# Reading an antibody interface on a Deinococcus monooxygenase

The target is a Deinococcus protein annotated as an antibiotic biosynthesis monooxygenase, possibly a single domain of it.

Target sequence: MIAVTSDAHLNPDRLDEARTILLDLQAHALIEGGCLSYVFAAALEDPAHIRGFEEWADDASLEAHLSAPALAATLERLGPLLTRPPVVTRYAVSEHGPIEL

The binder is an antibody Fv with a heavy chain (HC) and a light chain (LC), each numbered sequentially.

Starting design: VH: EVQLVESGGGLVQPGGSLRLSCAASGYIIDLYITNWVRQAPGKGLEWVGMILSGFGFYRYNQKFKDRFTISVDKSKNTLYLQMNSLRAEDTAVYYCARVLDLQEQVIIGYWGQGTLVTVSS VL: DIQMTQSPSSLSASVGDRVTITCRASKTIDDDLAWYQQKPGKAPKLLIYSASSLQSGVPSRFSGSGSGTDFTLTISSLQPEDFATYYCQQYYEYPLTFGQGTKVEIK

Computed backbone of the complex, before any changes:
Amino acid sequence: MIAVTSDAHLNPDRLDEARTILLDLQAHALIEGGCLSYVFAAALEDPAHIRGFEEWADDASLEAHLSAPALAATLERLGPLLTRPPVVTRYAVSEHGPIEL
Amino acid sequence: EVQLVESGGGLVQPGGSLRLSCAASGYIIDLYITNWVRQAPGKGLEWVGMILSGFGFYRYNQKFKDRFTISVDKSKNTLYLQMNSLRAEDTAVYYCARVLDLQEQVIIGYWGQGTLVTVSS
Amino acid sequence: DIQMTQSPSSLSASVGDRVTITCRASKTIDDDLAWYQQKPGKAPKLLIYSASSLQSGVPSRFSGSGSGTDFTLTISSLQPEDFATYYCQQYYEYPLTFGQGTKVEIK
Repeated sequence: MIAVTSDAHLNPDRLDEARTILLDLQAHALIEGGCLSYVFAAALEDPAHIRGFEEWADDASLEAHLSAPALAATLERLGPLLTRPPVVTRYAVSEHGPIEL
Repeated sequence: EVQLVESGGGLVQPGGSLRLSCAASGYIIDLYITNWVRQAPGKGLEWVGMILSGFGFYRYNQKFKDRFTISVDKSKNTLYLQMNSLRAEDTAVYYCARVLDLQEQVIIGYWGQGTLVTVSS
Repeated sequence: DIQMTQSPSSLSASVGDRVTITCRASKTIDDDLAWYQQKPGKAPKLLIYSASSLQSGVPSRFSGSGSGTDFTLTISSLQPEDFATYYCQQYYEYPLTFGQGTKVEIK
């Protein structure tokens, strides 16, 4: 299983444009083969600070996602709406499951 | 007006290195997907790779794995192709090419004139 | 990788002829197909995108059709300036790939 986190800072004056694009990306990614979860959320104290969390079944599923020109086109639309380059981090997950509470 | 001008082609020996430049005007190179495409003499077109530098996003043709690197100098509005460990089969005209202004698509619509790279001993 | 196969590799035709070039993808690419024209010593020029959409400034004698795996470029009445090499190209997945080309020559 591969986890991916993202950290993005939106232009505060263009939040609605960015949010529309991110919601469409989320919806399309969730129906891709091997996508286990794909969500964007705003920080509680800053609606322009976006955190993403993704889970992919394997490296091949993530590579297929990254190899889609539709994704590249979406990132091109988002670029002008960001105030700085996003930070995207990949984690190889050896074991995962519910924490017993 | 969108314009792309390649330079830096020339004669190089096998095993050598060469850096090609693509000077862009009429747009901010950091904001658009830009591609490198090559064509061997008398042959077809072959995609080398792409960059969307404002996002740090790039894809390469695996055929050129680890030998070719695409980069951008946004202060000069210029795209680069660094080519290492060159071989005779890398002899080609190299084009830089930008996508159209069509949302949700990556259609190549703007091409430079190309620069010739000849790899020969 | 998606392989793009053009047919024929070359053809000879006269001015006024109807010319048909086919392109087949090794897997479905929906309508994510472009057609390019290239004359000797020149960069490729975009003719058709999304399988059937005519690029601005391209003469209406050019048309594209197809979806999925089988695509066609048609020139309804060949003109002297249409003698060139034609390429299909898919943009459904990276790496982007081109057909091997079809050379249209004067008869």

The site is a largely helical stretch of the target from E63 to G79, plus the loop that follows. Binder residues always carry HC or LC, and unprefixed residues are the target's. Every structure and outcome here comes from computer prediction, with nothing measured in a laboratory. Each mutant is compared with the template, the best design so far.

## The heavy-chain loops

Problem: What does HC F55V/R59V, a pair of substitutions in CDR-H2, do to the starting design?

Solution: The modelled interface deteriorates sharply, and the mutant cannot be placed reliably. In the template, HC F55 covers a nonpolar patch of L75, L78, G79, L82 and P86, while HC R59 forms a salt bridge with E63 and rests against L66. Valine is short and uncharged, so it probably fills neither role.

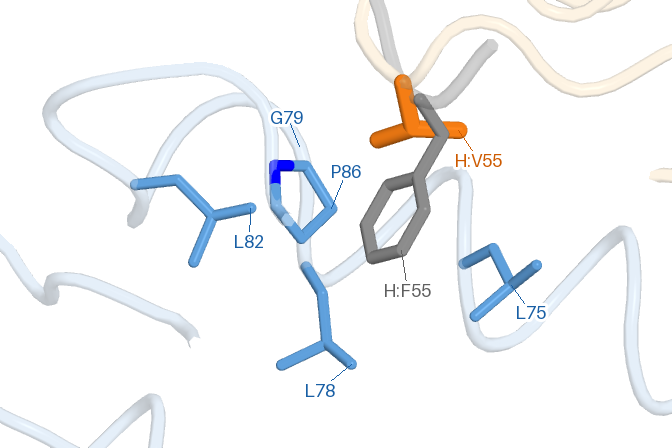
HC F55V overlaid on the template's pose near L75, L82 and P86, with the old side chain gray, the new one orange and target residues blue. Here and below, any dashes link polar atoms that lie close in one sampled model; only those that persist from model to model count as bonds in the text.

Problem: How does HC F55M fare alone?

Solution: The modelled interface improves, and this mutant becomes the template. Methionine meets the same residues as phenylalanine, so the contacts alone do not explain the gain. A flexible nonpolar chain may follow this patch more closely than a rigid ring.

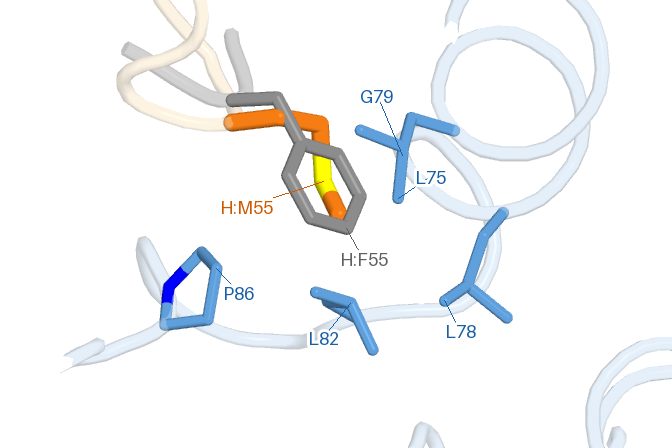
HC F55M beside L75, L78, G79, L82 and P86.

Problem: What follows from HC L31K/E104Y, in CDR-H1 and CDR-H3?

Solution: A large deterioration of the modelled interface. HC L31 only brushes E76 and P80, but HC E104 forms a salt bridge with R77. Neither replacement keeps a consistent contact with the target. Losing the charge pair is a plausible cause, though the added lysine may also matter.

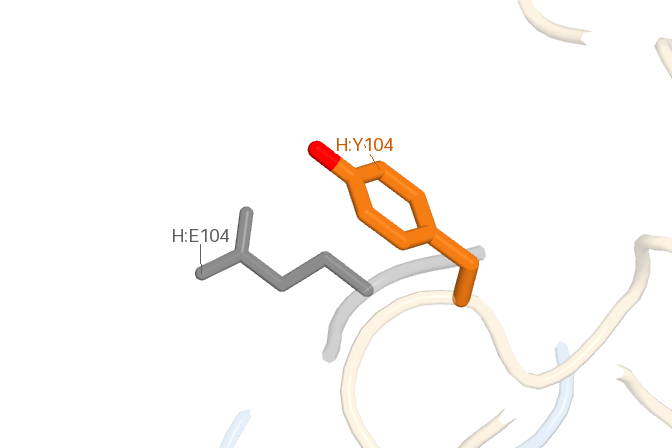
HC E104Y, with the template laid onto the mutant's pose and no target residue near enough to draw.

Problem: HC Y32H/M55F alters CDR-H1 and restores the original phenylalanine. What is the effect?

Solution: The modelled interface deteriorates greatly. HC H32 loses the tyrosine's faint contact with E76. HC F55 keeps L75 and P86 but leaves L78, G79 and L82 for V88. Phenylalanine has already proved less favorable here, but its shifted contacts suggest that the histidine also disturbs the fit.

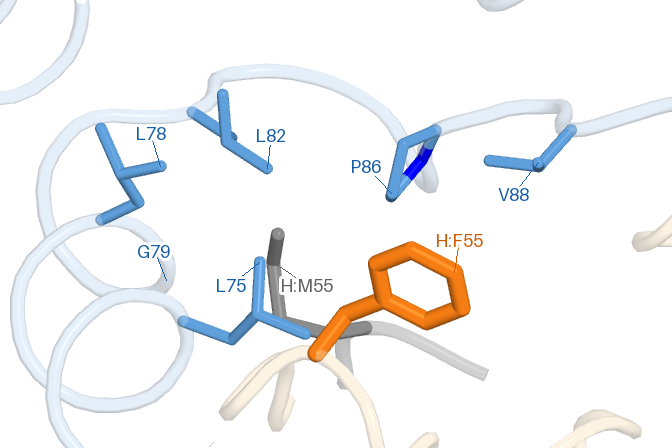
HC M55F with L75, L82, P86 and V88.

Problem: What happens with HC I33Y/L52R, in CDR-H1 and CDR-H2?

Solution: The modelled interface deteriorates severely, leaving no dependable binding geometry. HC I33 normally lies against A72 and E76 and makes a backbone hydrogen bond with E76, while HC L52 touches L75 and E76. Both replacements are larger and more polar, and may not fit so close to the helix.

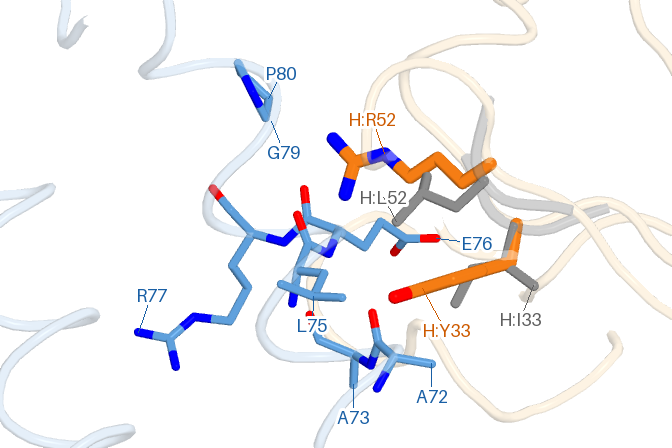
HC I33Y/L52R overlaid on the template's pose near A72, L75 and E76.

## The rim and center of the site

Problem: How does the design respond to HC G54S with LC E93D, in CDR-H2 and CDR-L3?

Solution: The modelled interface is essentially unchanged, and the template stays. HC S54 skims P85 and P86 as glycine does, and now G79 too. LC D93 remains marginal to S67 and P69. HC L31 settles against P80 without evident benefit. Small changes at these loosely engaged positions seem to matter little.

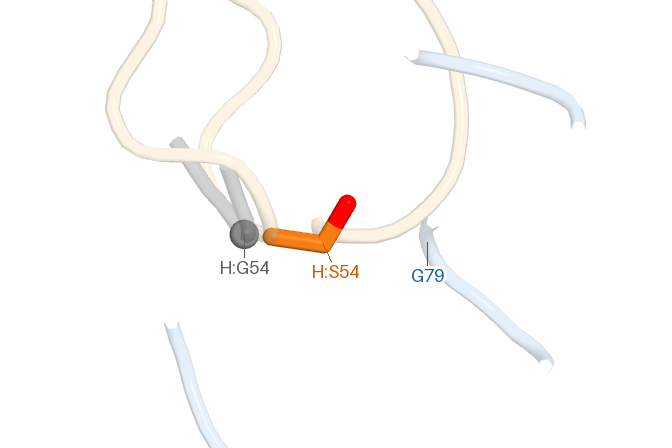
HC G54S near G79.

Problem: What does HC V106F do in CDR-H3?

Solution: The modelled interface deteriorates. The ring keeps valine's contacts with P69 and A73 and adds A70, while HC Y32 comes against E76. More contact is therefore not always better. The reason is unclear, but this surface of proline and alanines may suit a compact side chain.

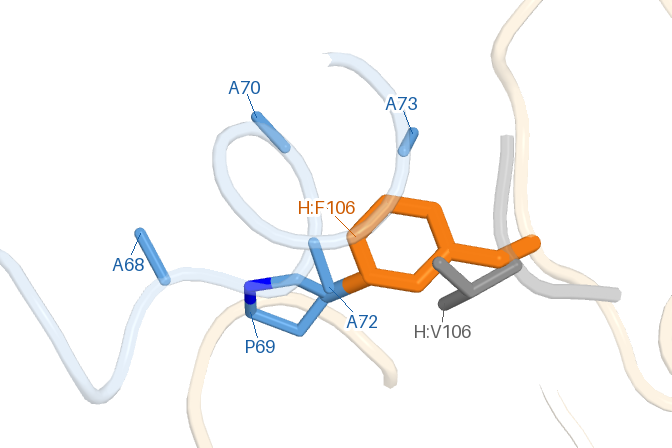
HC V106F with P69, A70 and A73.

Problem: What comes of placing two tryptophans in CDR-H2, HC L52W/G54W?

Solution: The modelled interface deteriorates steeply, and no trustworthy complex emerges. HC L52 already sits directly on L75 and E76, whereas HC G54 only grazes P85 and P86. Crowding at HC 52 is a reasonable guess, but the pair does not separate the two effects.

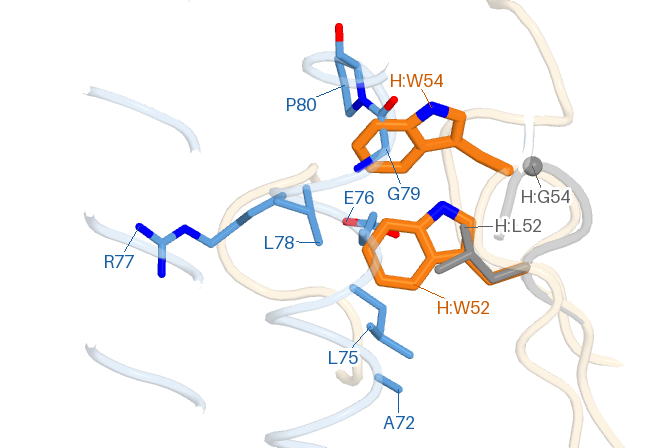
HC L52W/G54W overlaid on the template's pose near L75, E76 and G79.

Problem: How does HC L52K/F57E, also in CDR-H2, compare?

Solution: Here the modelled interface deteriorates drastically, with no reliable placement. HC F57 ordinarily covers L66, L71, A72 and L75, next to the contact HC L52 makes with L75. Burying charges against these nonpolar residues would mean stripping away their water, probably with little compensation.

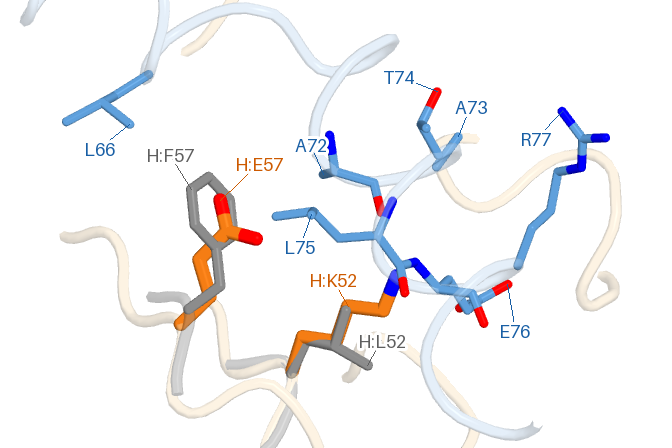
HC L52K/F57E overlaid on the template's pose near L66, A72 and L75.

Problem: What is the effect of LC Y92V in CDR-L3?

Solution: The modelled interface holds about level, so the template is retained. Tyrosine only glances off P69, and valine is similarly peripheral to A68 and P69. The ring appears to contribute little.

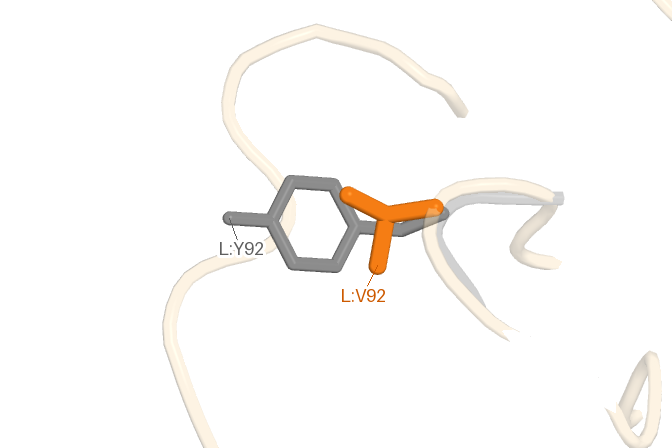
LC Y92V, with no target residue near enough to draw.

Problem: What do two arginines do, HC E104R with LC Y94R?

Solution: The modelled interface deteriorates heavily, and the binder's position becomes uncertain. HC R104 would face R77 with a like charge in place of a salt bridge. LC Y94 normally spreads over S67, A68, P69 and A72, with a backbone-to-backbone hydrogen bond to S67. Arginine could keep that bond in principle, but is a poor stand-in for the ring. Either change could be responsible.

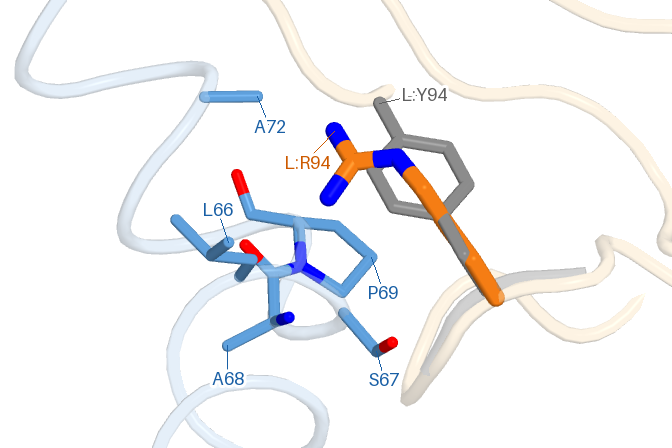
LC Y94R overlaid on the template's pose near S67, A68, P69 and A72.

## The helix end and adjoining loop

Problem: How does HC I33M/M55F fare?

Solution: The modelled interface deteriorates dramatically, with no convincing arrangement of the complex. The mutant gives up both the branched isoleucine at A72 and E76 and the methionine on the L75 patch. Since the starting design accommodates HC F55, suspicion falls on HC M33 or on the combination.

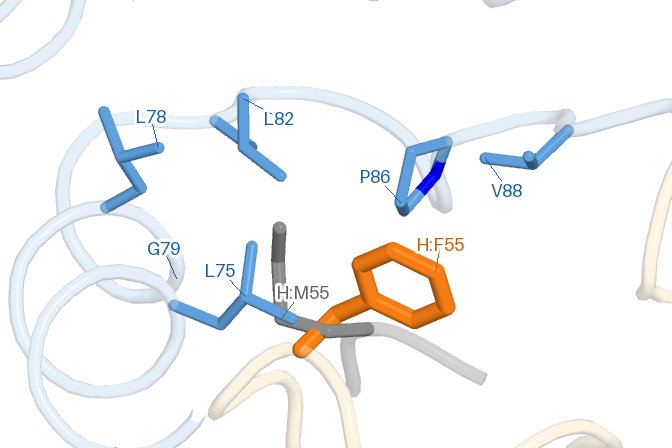
HC M55F with L75, L78, L82, P86 and V88.

Problem: What results from HC G54F/Q105E, in CDR-H2 and CDR-H3?

Solution: The modelled interface improves, and both substitutions enter the template. Where glycine hardly reaches P85 and P86, HC F54 lies against G79, L82, R84 and P85. HC E105, like the glutamine, only grazes A73. The ring's new coverage of the loop is the likelier explanation, although neither substitution is tested alone.

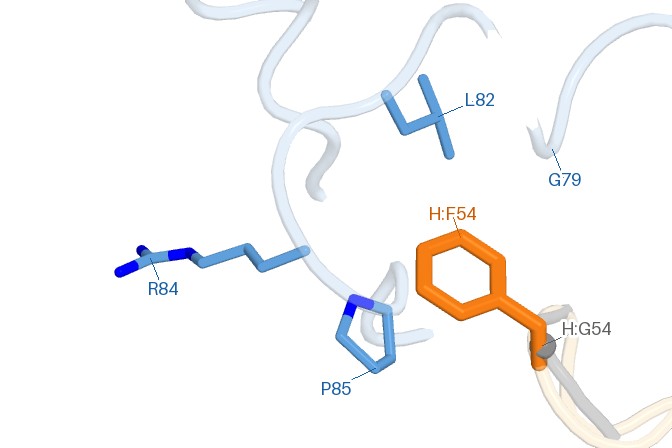
HC G54F with G79, L82, R84 and P85.

Problem: What does shortening a CDR-H3 side chain with HC Q103N do?

Solution: The modelled interface shows no clear change, and the template keeps glutamine. HC Q103 leans on R77, whereas asparagine finds no lasting partner. That contact seems dispensable.

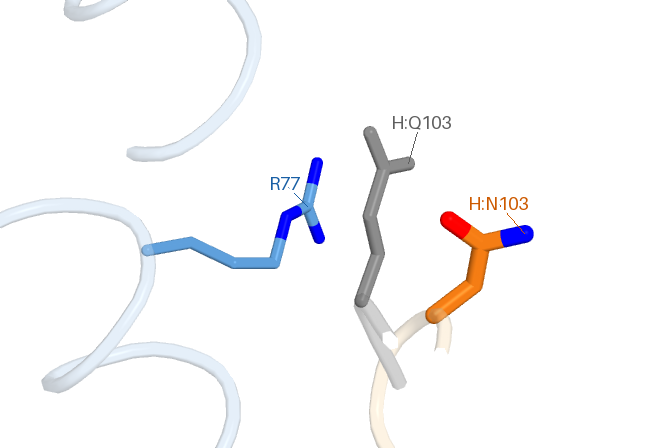
HC Q103N near R77.

## CDR-H1, CDR-L3 and their neighbors

Problem: What happens when HC I33M is paired with LC E93D?

Solution: The modelled interface deteriorates by a wide margin. HC M33 ends up at P85, without the contacts to A72 and E76 or the hydrogen bond. LC D93 drifts from S67 and P69, and HC F57 loses L71. Because LC E93D is tolerated in an earlier mutant, the methionine is the stronger suspect.

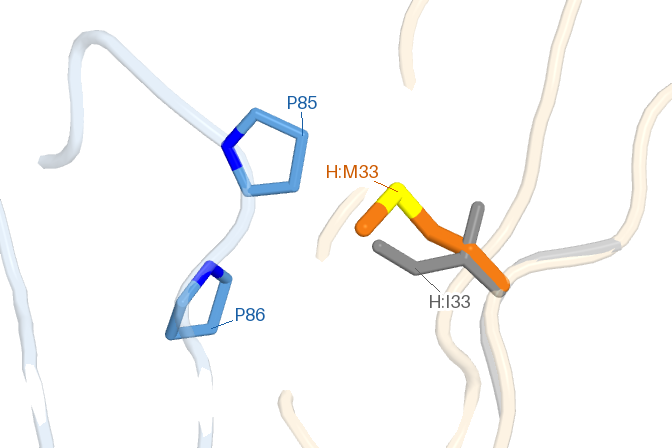
HC I33M with P85 and P86, the template laid onto the mutant's pose.

Problem: How does HC I33P with LC Y94I turn out?

Solution: The modelled interface deteriorates profoundly, and the binder adopts a different pose. HC P33 lands on P85, while LC I94 leaves the S67 region and just reaches T83. Both backbone hydrogen bonds disappear. Proline has no backbone NH to donate and isoleucine lacks tyrosine's flat ring, so both anchors may be compromised.

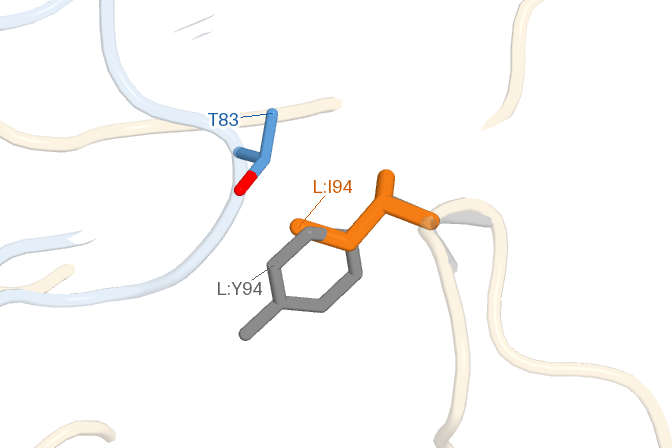
LC Y94I near T83, the template laid onto the mutant's pose.

Problem: What is the effect of LC Y91P/L96F in CDR-L3?

Solution: The modelled interface deteriorates. LC F96 engages P69 more fully than leucine does, LC P91 stays marginal, and HC Y32 gains E76. However, HC F57 loses L66 and L71, the salt bridge from HC R59 to E63 breaks, and HC D101 approaches the like-charged E76. A local gain seems to come at the price of shifting the heavy chain.

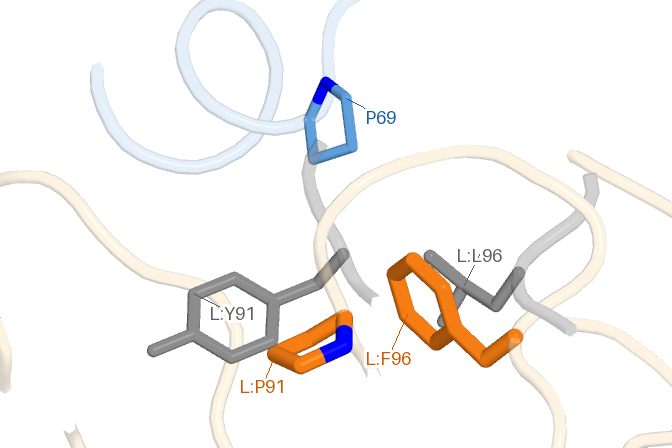
LC Y91P/L96F near P69.

Problem: What do the smaller side chains of HC I33V/F57V do?

Solution: The modelled interface deteriorates strongly. HC V33 keeps the backbone hydrogen bond with E76 but no longer nestles against the helix. HC V57 gives up L66, L71 and A72 and scarcely reaches L75. The E63 salt bridge also goes, though HC V106 picks up A72. Nonpolar character apparently needs sufficient size to go with it.

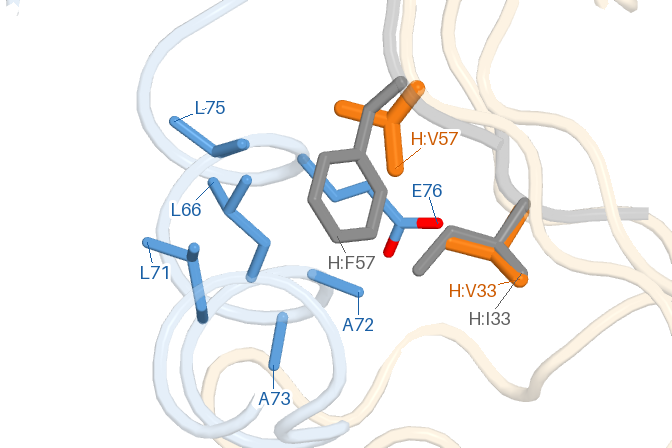
HC I33V/F57V with L66, L71, A72, L75 and E76.

## What the target asks of a binder

The best design carries HC G54F/F55M/Q105E. Its modelled interface is confidently predicted and greatly improved over the start.

Final design: VH: EVQLVESGGGLVQPGGSLRLSCAASGYIIDLYITNWVRQAPGKGLEWVGMILSFMGFYRYNQKFKDRFTISVDKSKNTLYLQMNSLRAEDTAVYYCARVLDLQEEVIIGYWGQGTLVTVSS VL: DIQMTQSPSSLSASVGDRVTITCRASKTIDDDLAWYQQKPGKAPKLLIYSASSLQSGVPSRFSGSGSGTDFTLTISSLQPEDFATYYCQQYYEYPLTFGQGTKVEIK

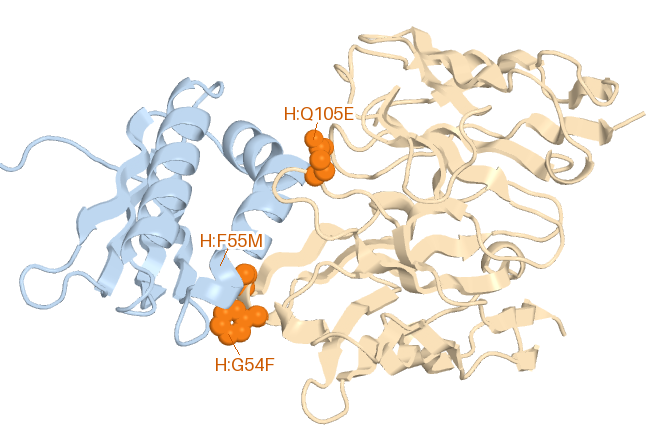
The final complex, with the target pale blue, the binder pale orange and side chains that differ from the start as orange spheres.

The predictions favor a nonpolar CDR-H2 surface: leucine at HC 52 against L75 and E76, flexible methionine at HC 55 over L75, G79, L82 and P86, and phenylalanine at HC 57 across L66, L71, A72 and L75. Phenylalanine at HC 54 probably helps by extending this surface to R84 and P85.

Around it, they favor isoleucine at HC 33 with its backbone hydrogen bond to E76, compact valine at HC 106 on P69 and A73, and tyrosine at LC 94 with its backbone bond to S67. Arginine at HC 59 pairs with E63 and, in the final model, also hydrogen-bonds to S67. Both mutants that replace HC E104 fare poorly, although its R77 salt bridge is not among the final contacts. Much of this evidence comes from paired substitutions, so individual roles remain inferences.

LC 92, LC 93 and HC 103 appear to tolerate the changes tried. The predictions argue against charges on the nonpolar helix face, extra bulk at HC 52 or HC 106, shrinking HC 57, replacing HC I33, and light-chain changes that pull the heavy chain away from its contacts.